Interface mutations in a minibinder directed at a DUF1993 protein

The target is a DUF1993 domain-containing protein from Alphaproteobacteria, with the sequence: MATELYDLTVPGFTRGLRALSAILDKAVAHAATTGVDADDWLSLRLIDDMNPLIKQVQTACDSPKLAVARLSGMAAPVHDDSEKTIADLQVRIADTLAYIRSVPRSAIDGQESKEVTLTFPGGEMKFLGQPYATGFAVPNFYFHLTTAYGLLRQAGVPLGKRDYMGTPG

The starting design is a minibinder of 66 residues: QRDFSAREILQIIVEHADEFDDDRLHLVMMIFEEKLEKERRAGKPPRKMTPEEREALAKARAKINQ

Here is the predicted structure of the unmutated complex.
Amino acid sequence: MATELYDLTVPGFTRGLRALSAILDKAVAHAATTGVDADDWLSLRLIDDMNPLIKQVQTACDSPKLAVARLSGMAAPVHDDSEKTIADLQVRIADTLAYIRSVPRSAIDGQESKEVTLTFPGGEMKFLGQPYATGFAVPNFYFHLTTAYGLLRQAGVPLGKRDYMGTPG
Amino acid sequence: QRDFSAREILQIIVEHADEFDDDRLHLVMMIFEEKLEKERRAGKPPRKMTPEEREALAKARAKINQ
Repeated sequence: MATELYDLTVPGFTRGLRALSAILDKAVAHAATTGVDADDWLSLRLIDDMNPLIKQVQTACDSPKLAVARLSGMAAPVHDDSEKTIADLQVRIADTLAYIRSVPRSAIDGQESKEVTLTFPGGEMKFLGQPYATGFAVPNFYFHLTTAYGLLRQAGVPLGKRDYMGTPG
Repeated sequence: QRDFSAREILQIIVEHADEFDDDRLHLVMMIFEEKLEKERRAGKPPRKMTPEEREALAKARAKINQ
């Protein structure tokens, strides 16, 4: 039995987004014990030319959302990057999980050769669903998830690799 | 549906990159680099880029590395 495109994408996106939510919960809990405001960490950057934590979390939500939308053809919620707090980001993570959960396996499976369309002023580009998913969307998601994890760990949140990997199902 | 050359994708980057969100810009840049490599393997000589084209690529690369 061949692995289907859904199996290569949605379970990992789901696990990773749940892990991100739990990581943010730990950040809030830790800040409370040390008398700091966890929302102040949203401006932290790994280095000056990388995006701050708030943007890392927003992009970690967008990569799986857009991947599922492009592979399935099903409309995704619009997010306008207006978050200001960790609580706002938790709403975005929940929205993203709810959207991904609403997309049936049948909308993604069998789409390995599906042409995913990227539109822009003046035209369209097309690319194949599986190389897009496994070569871009999945690695991009983990890049931003890992960066968010690392920023919070650097800030002193008591995180380990187990938090990044998520809970066993 | 037409297959874009590396040159045509570069022109899209020069003309439209500011209109892309980060995800879309990253994807366009990935496709551009794949096409460029495919053309090199096919023996096509590299085309000289204008200063405007170099600047647009440098700006796009800096943005997607964040």

The site spans target helices bearing Asp62, Leu66, Arg70, Tyr132 and Phe136, and target strands presenting the hydrophobic Leu118, Phe120, Met125 and Phe127. The binder's first helix lies against the strands, its second reaches both strands and helices, and its C-terminus meets the target loop from Asp49 to Asn51.

All structures and binding effects are computed predictions, not experimental measurements. Each mutant is made from the running best and compared with it. Residues belong to the binder unless assigned to the target.

1. The Gln1Glu+Phe20Tyr+Gln66Met mutant, set against the starting design, is a weaker predicted binder. Originally, these loop residues touch target Lys126, Phe120 and the Asn51 loop, respectively. The mutant cannot be placed reliably, so the responsible change is unknown, and the starting design remains the running best.

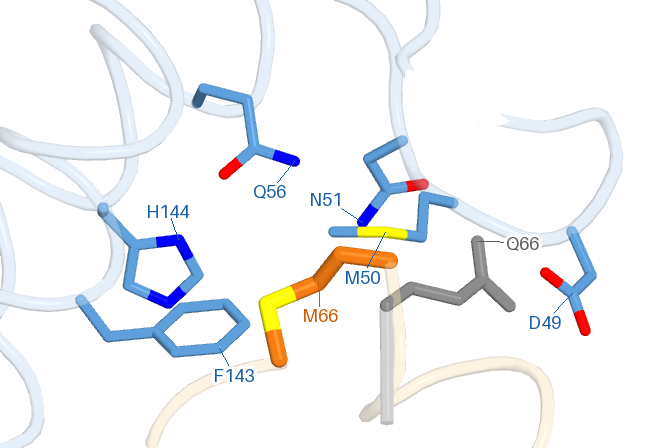
Gln66Met near target Asp49, Met50, Asn51 and Gln56, with the old side chain gray, the new one orange and target residues blue. These views use one predicted model apiece and draw its polar contacts as dashes; the discussion ignores those that don't recur across predictions.

2. Mutant Asp3Gly+His16Tyr+Arg24Asp+His26Asp gives a predicted affinity gain. In the second helix, Arg24 sits near the like charge of target Arg70, whereas Asp24 forms a salt bridge with it. Turning repulsion into attraction is a plausible cause, though it is not isolated. Tyr16 trades a hydrogen bond for broader packing along target Phe120 to Gly122, Asp26 stays against target Phe136, and position 3 makes no lasting contact. All four mutations are carried forward.

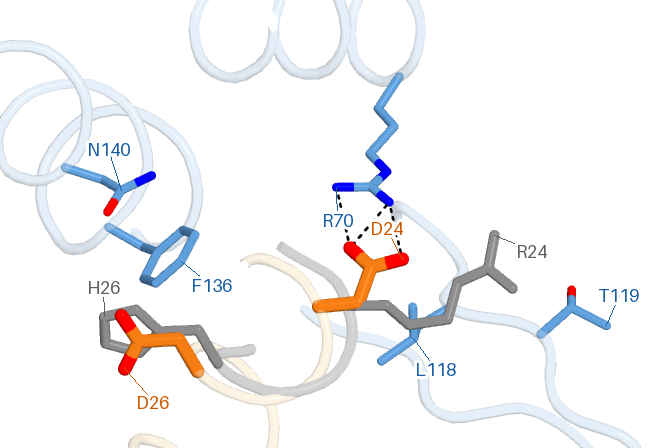
Arg24Asp+His26Asp with target Arg70, Leu118 and Phe136.

3. Carrying Phe4Asn+Ile9Lys+Phe20Trp+Ile31Val, the binder is expected to attach less firmly. The original residues together cover target Leu118, Phe120, Met125 and Phe127. Polar replacements at loop position 4 and first-helix position 9 may suit the target methionine poorly, but no dependable model of the complex is available to show this.

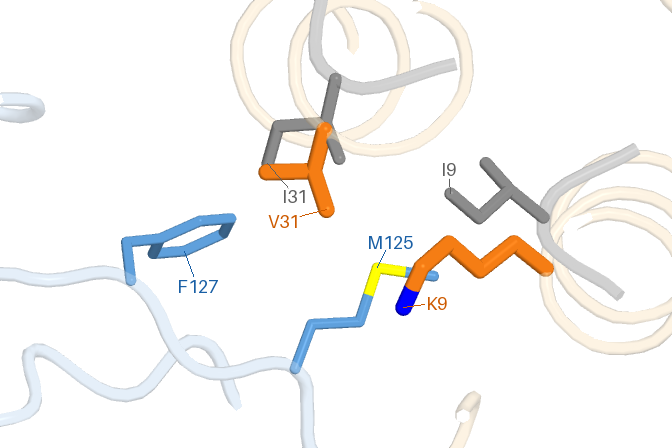
Ile9Lys+Ile31Val with target Met125 and Phe127.

4. The Phe20Gln+Asp23Thr+Leu27Asp mutant is predicted to be a far weaker binder than the running best. Beforehand, Phe20 rests on target Leu118 and Phe120, Asp23 hydrogen-bonds to target Asn140, and Leu27 sits among target Phe127, Tyr132 and Phe136. The new arrangement is uncertain, although burying a carboxylate among those rings is likely to be costly.

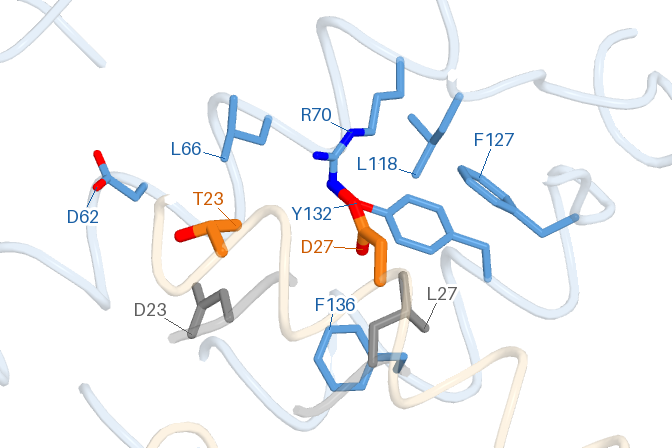
Asp23Thr+Leu27Asp with target Leu66, Phe127, Tyr132 and Phe136.

5. Mutant Met30His yields a gain in predicted affinity. Both side chains reach from the second helix to target Phe136, and the only new feature, Asp23 approaching the like charge of target Asp62, does not explain an improvement. The imidazole may pair better with the phenyl ring than methionine does. His30 joins the running best.

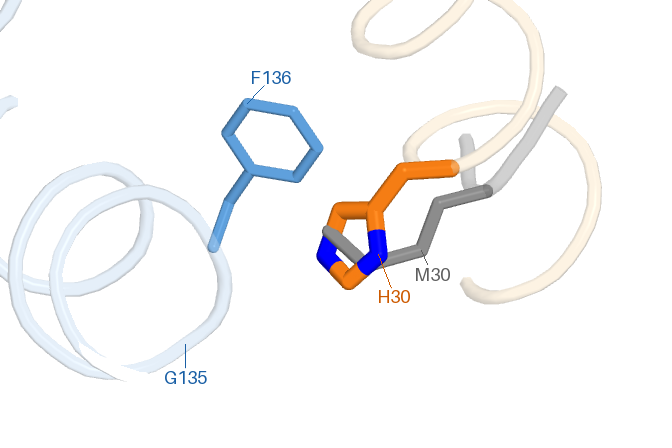
Met30His beside target Gly135 and Phe136.

6. With Phe4Tyr+Leu10Ala+Asp23Tyr, the binder is predicted to attach more firmly. Tyr23 removes a negative charge from beside target Asp62, lies against target Ser63, Leu66 and Phe136, and hydrogen-bonds to target Tyr132. In the N-terminal loop, Tyr4 adds a hydrogen bond to the backbone of target Glu124, while position 10 stays out of contact. Either tyrosine could contribute, and all three mutations are kept.

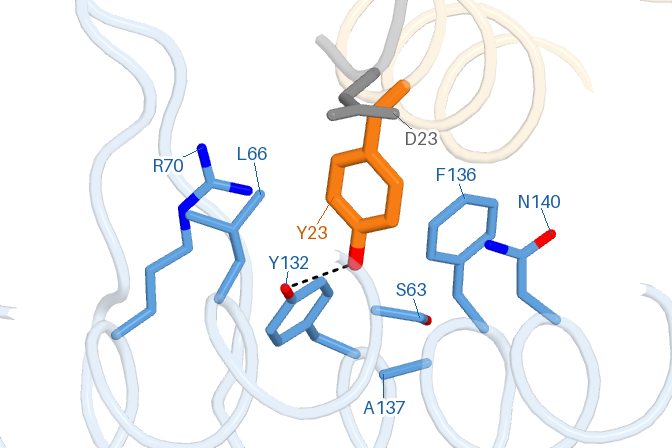
Asp23Tyr among target Ser63, Leu66, Tyr132 and Phe136.

7. Set against the running best, Arg2Gln+Ile9Val+His30Leu+Asn65Ser is a much weaker predicted binder. Gln2 gains contact with target Lys126, Val9 and Leu30 keep their predecessors' partners, and the hydrogen bond from position 65, in the third helix, moves from target Asp49 to target Asn51. These modest shifts do not account for so large a loss.

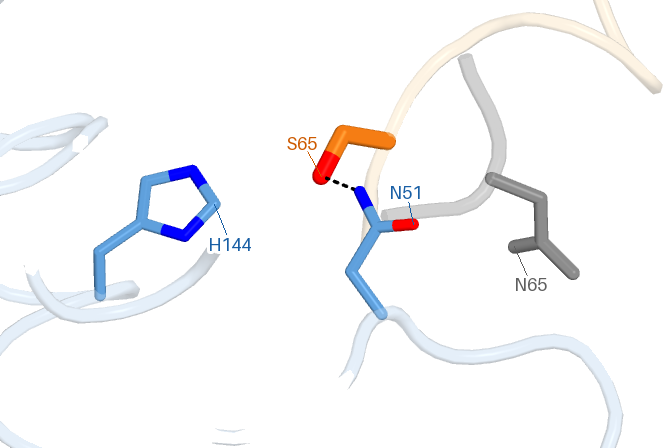
Asn65Ser near target Asn51 and His144, with the old binder superimposed on the new pose.

8. Mutant Tyr4Phe+Ile12Met+Tyr23Glu+Val28Trp shows a large predicted affinity loss. Glu23 returns a negative charge to the vicinity of target Asp62, and the hydrogen bonds of both tyrosines disappear. Met12 loses target Met125, while the bulky Trp28 spreads onto target Leu118 and Phe120 as Phe20 and Asp24 leave that leucine. Repulsion and crowding may both contribute.

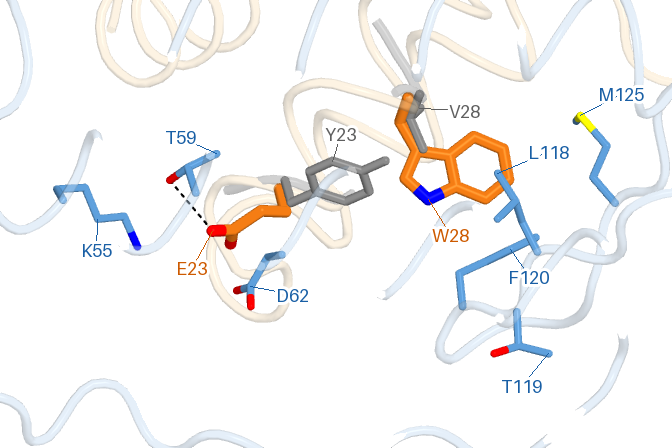
Tyr23Glu+Val28Trp with target Asp62, Leu118, Phe120 and Met125.

9. Carrying Tyr4Trp+Leu27Tyr+Asn65Gln, the binder is expected to hold the target less firmly. Tyr27 meets the same aromatic residues as leucine, but Trp4 and Gln65 give up hydrogen bonds to target Glu124 and Asp49, respectively. Those losses, or a poorer fit of the larger residue at 27, could explain the result.

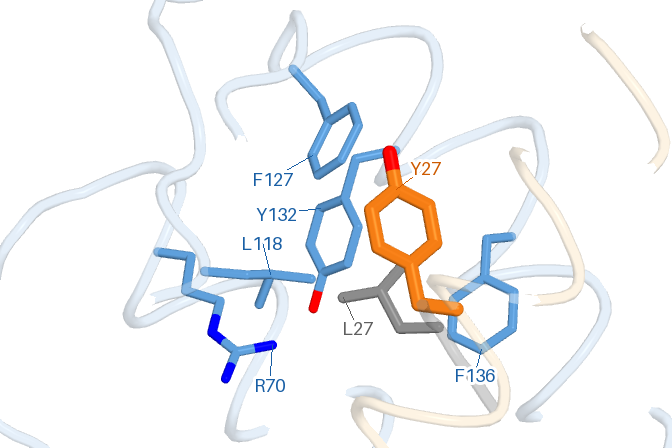
Leu27Tyr among target Phe127, Tyr132 and Phe136.

10. The Asp24Gly mutant is computed to be a far weaker binder than the running best. The salt bridge to target Arg70 vanishes, and glycine only grazes target Leu118, which Leu27 now contacts. This single mutation supports the value of the charge pair, although glycine may also destabilize the second helix.

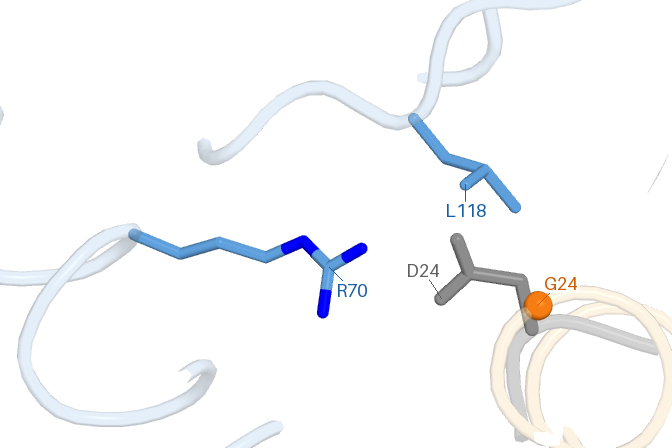
Asp24Gly beside target Arg70 and Leu118.

11. Mutant Asp22Thr+Asp26Phe+Ile31Leu brings a large loss of predicted affinity. Along the second helix, Thr22 drops a marginal contact with target Lys55, Phe26 touches target Asn140 as well as Phe136, and Leu31 keeps isoleucine's partners. Tyr23 loses its hydrogen bond to target Tyr132, suggesting that the changes disturb a useful neighbour.

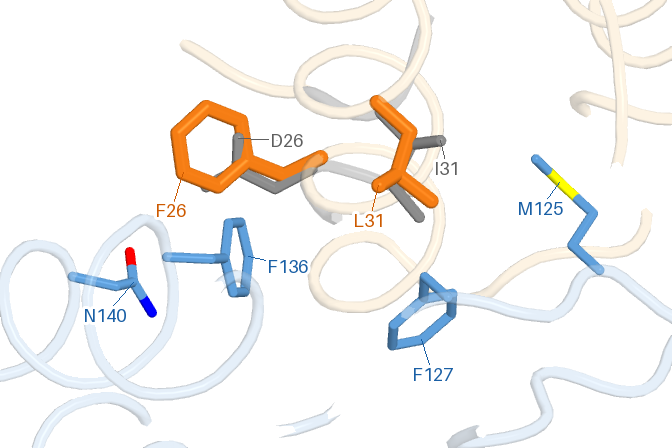
Asp26Phe+Ile31Leu with target Met125, Phe127, Phe136 and Asn140.

12. With Ile12Tyr+Tyr16Asn+Tyr23His+His30Ile, the binder is predicted to attach far less firmly. In the running best, Ile12 and Tyr16 of the first helix share target Phe120, while Tyr23 and His30 share target Phe136. Both patches are altered at once, and the mutant's placement is too uncertain to show what replaces these contacts.

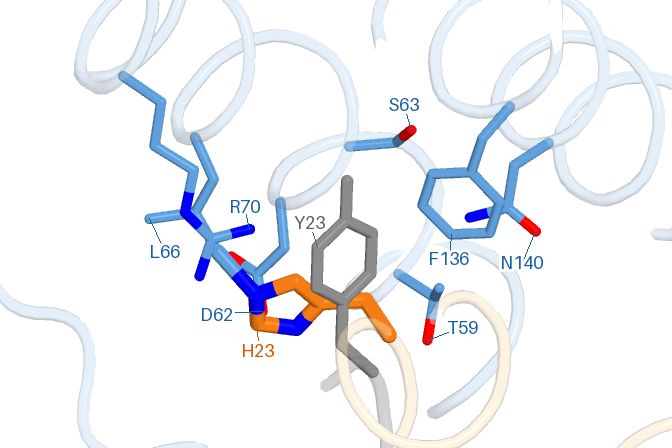
Tyr23His near target Asp62, Ser63, Leu66 and Phe136.

13. The Gln1His+Arg2Tyr+Asp22Asn+His30Leu mutant is a weaker predicted binder than the running best. His1 now brushes a target strand and Tyr2 meets target Lys126, while Asn22 has no persistent partner. Leu30 still touches target Phe136. The contacts offer no clear cause, though the result fits a preference for histidine at 30.

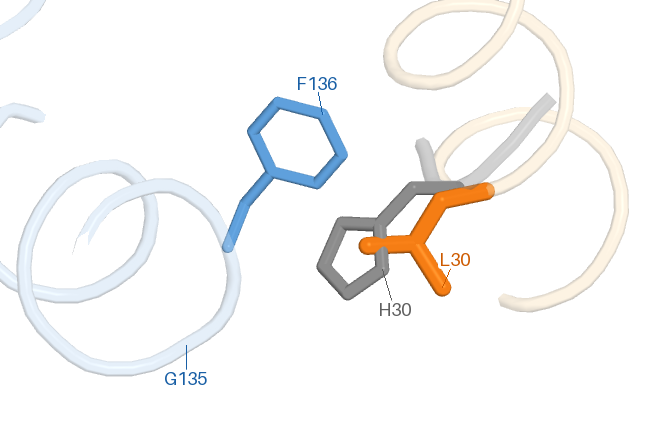
His30Leu beside target Gly135 and Phe136.

14. Mutant Lys44Ile leaves predicted affinity about the same. Neither side chain at this loop position engages the target, which probably explains why removing its charge matters so little. Tyr4 loses its packing against target Glu124 without evident cost. The running best retains Lys44.

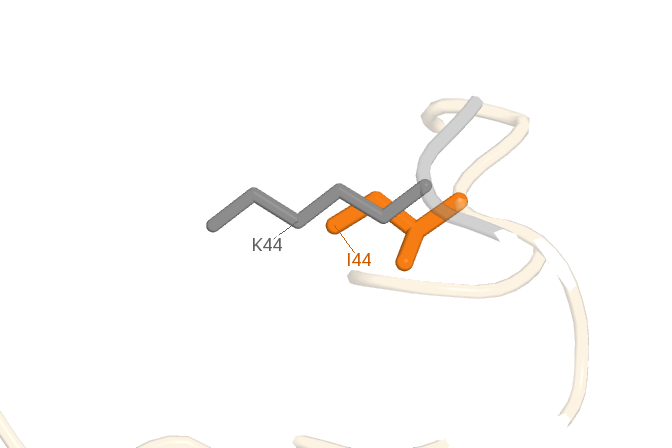
Lys44Ile, with no target residue near enough to be drawn.

15. Carrying Ile12Met+Glu19Lys+Tyr23Gln, the binder is expected to attach less firmly. Met12 and Lys19 preserve the first helix's contacts at those positions. Gln23 hydrogen-bonds to target Asp62 but gives up the tyrosine's contacts with target Ser63, Leu66, Tyr132 and Phe136. The new polar bond appears to be a poor substitute for the ring.

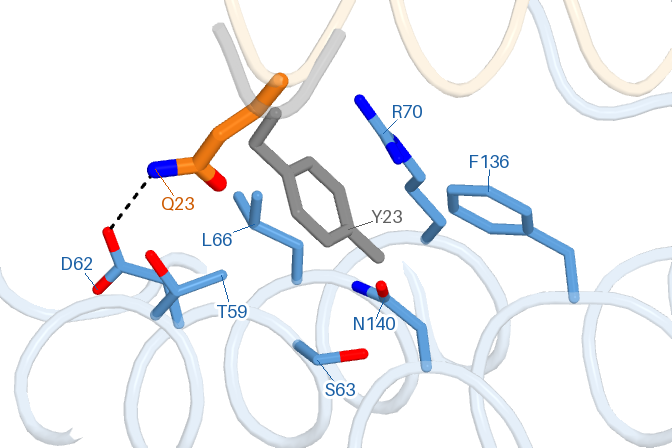
Tyr23Gln near target Asp62, Ser63, Leu66 and Phe136.

16. Against the running best, the Asp26Leu mutant is a far weaker predicted binder. Both residues lie on target Phe136, and elsewhere Asn65 loses its hydrogen bond to target Asp49. Local contacts do not explain the size of the effect, but an aromatic neighbour evidently does not guarantee that a hydrophobic residue will help.

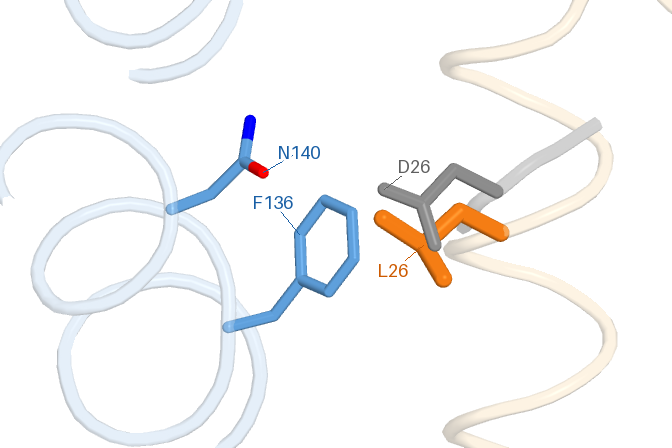
Asp26Leu beside target Phe136 and Asn140.

17. Mutant Leu27Asn+Val28Phe+Asn65His+Gln66Asp produces a large predicted affinity loss. Asn27 keeps target Phe136 but loses target Phe127 and Tyr132, Phe28 extends to target Leu118, and Ile9 leaves target Met125. His65 and Asp66 still bond to the target's Asn51 loop, although a hydrogen bond to target His144 is lost. Poorer filling of the aromatic cluster is one likely contributor.

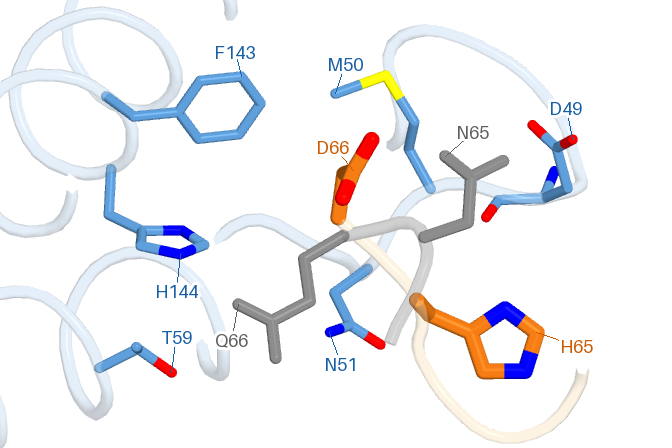
Asn65His+Gln66Asp with target Asp49, Met50, Asn51, Phe143 and His144.

18. With Arg2Thr+Tyr16His+Asp22Glu, the binder is predicted to attach more firmly. Thr2 settles on target Lys126 and Phe127, where arginine makes no lasting contact, and the longer Glu22 hydrogen-bonds to target Asn51. The restored His16 keeps target Phe120 and Gly122 but not Pro121. Glu19 and Tyr23 gain hydrogen bonds to target Gly122 and Ser63, respectively, while Tyr4 loses its bond to target Glu124. The three mutations are adopted together, their separate effects unresolved.

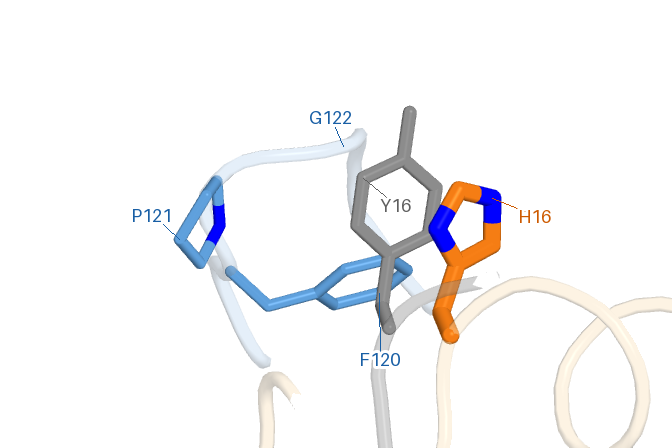
Tyr16His beside target Phe120, Pro121 and Gly122.

19. The Leu27Arg mutant, set against the running best, is a far weaker predicted binder. Leucine fits among target Phe127, Tyr132 and Phe136, whereas arginine yields no trustworthy binding geometry. A long, charged side chain probably cannot be accommodated in this hydrophobic cluster, and Leu27 is retained.

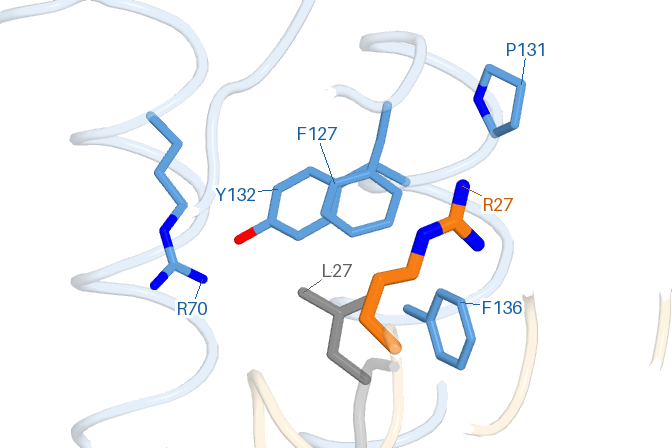
Leu27Arg with target Arg70, Phe127, Tyr132 and Phe136.

The best design overall is mutant 18, which has a confidently modelled interface and is predicted to bind far better than the start. It carries Arg2Thr+Asp3Gly+Phe4Tyr+Leu10Ala+Asp22Glu+Asp23Tyr+Arg24Asp+His26Asp+Met30His, giving the sequence: QTGYSAREIAQIIVEHADEFDEYDLDLVMHIFEEKLEKERRAGKPPRKMTPEEREALAKARAKINQ

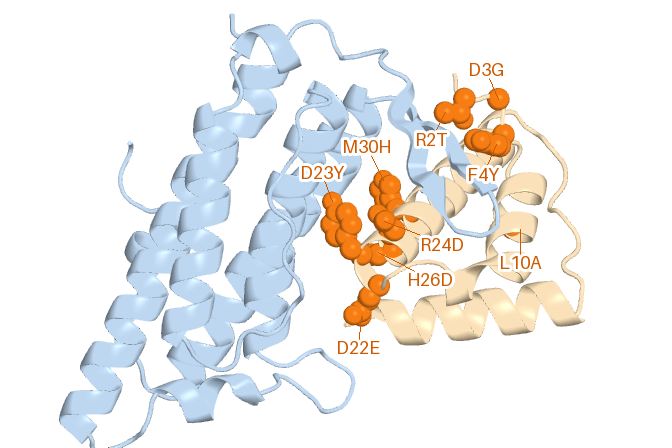
The final complex, with the target pale blue, the binder pale orange and side chains that differ from the start shown as orange spheres.

The predictions favor an interface centred on the binder's second helix. Single mutations support an acidic Asp24 opposite target Arg70, a nonpolar Leu27 among target Phe127, Tyr132 and Phe136, and the polar Asp26 and His30 beside target Phe136. Combined mutations point to tyrosine at 23, where the ring covers target Leu66 and Phe136 and the residue hydrogen-bonds to target Ser63 and Tyr132.

Around this core, the favored design covers the target's hydrophobic strands with Tyr4, Ile9, Ile12, Phe20, Val28 and Ile31. Polar residues line the edges: Thr2 lies by target Lys126, His16 and Glu19 by target Gly122, and Glu22 by target Asn51, while Gln66 makes a backbone hydrogen bond to target Gln56. None of these positions is tested alone.

The predictions most clearly disfavor glycine at 24, leucine at 26 and arginine at 27. With less certainty, because the mutations come in groups, they also argue against like charges facing target Asp62 or Arg70, small polar residues at 27, aliphatic replacements for His30, and bulky aromatic rings at 26 or 28.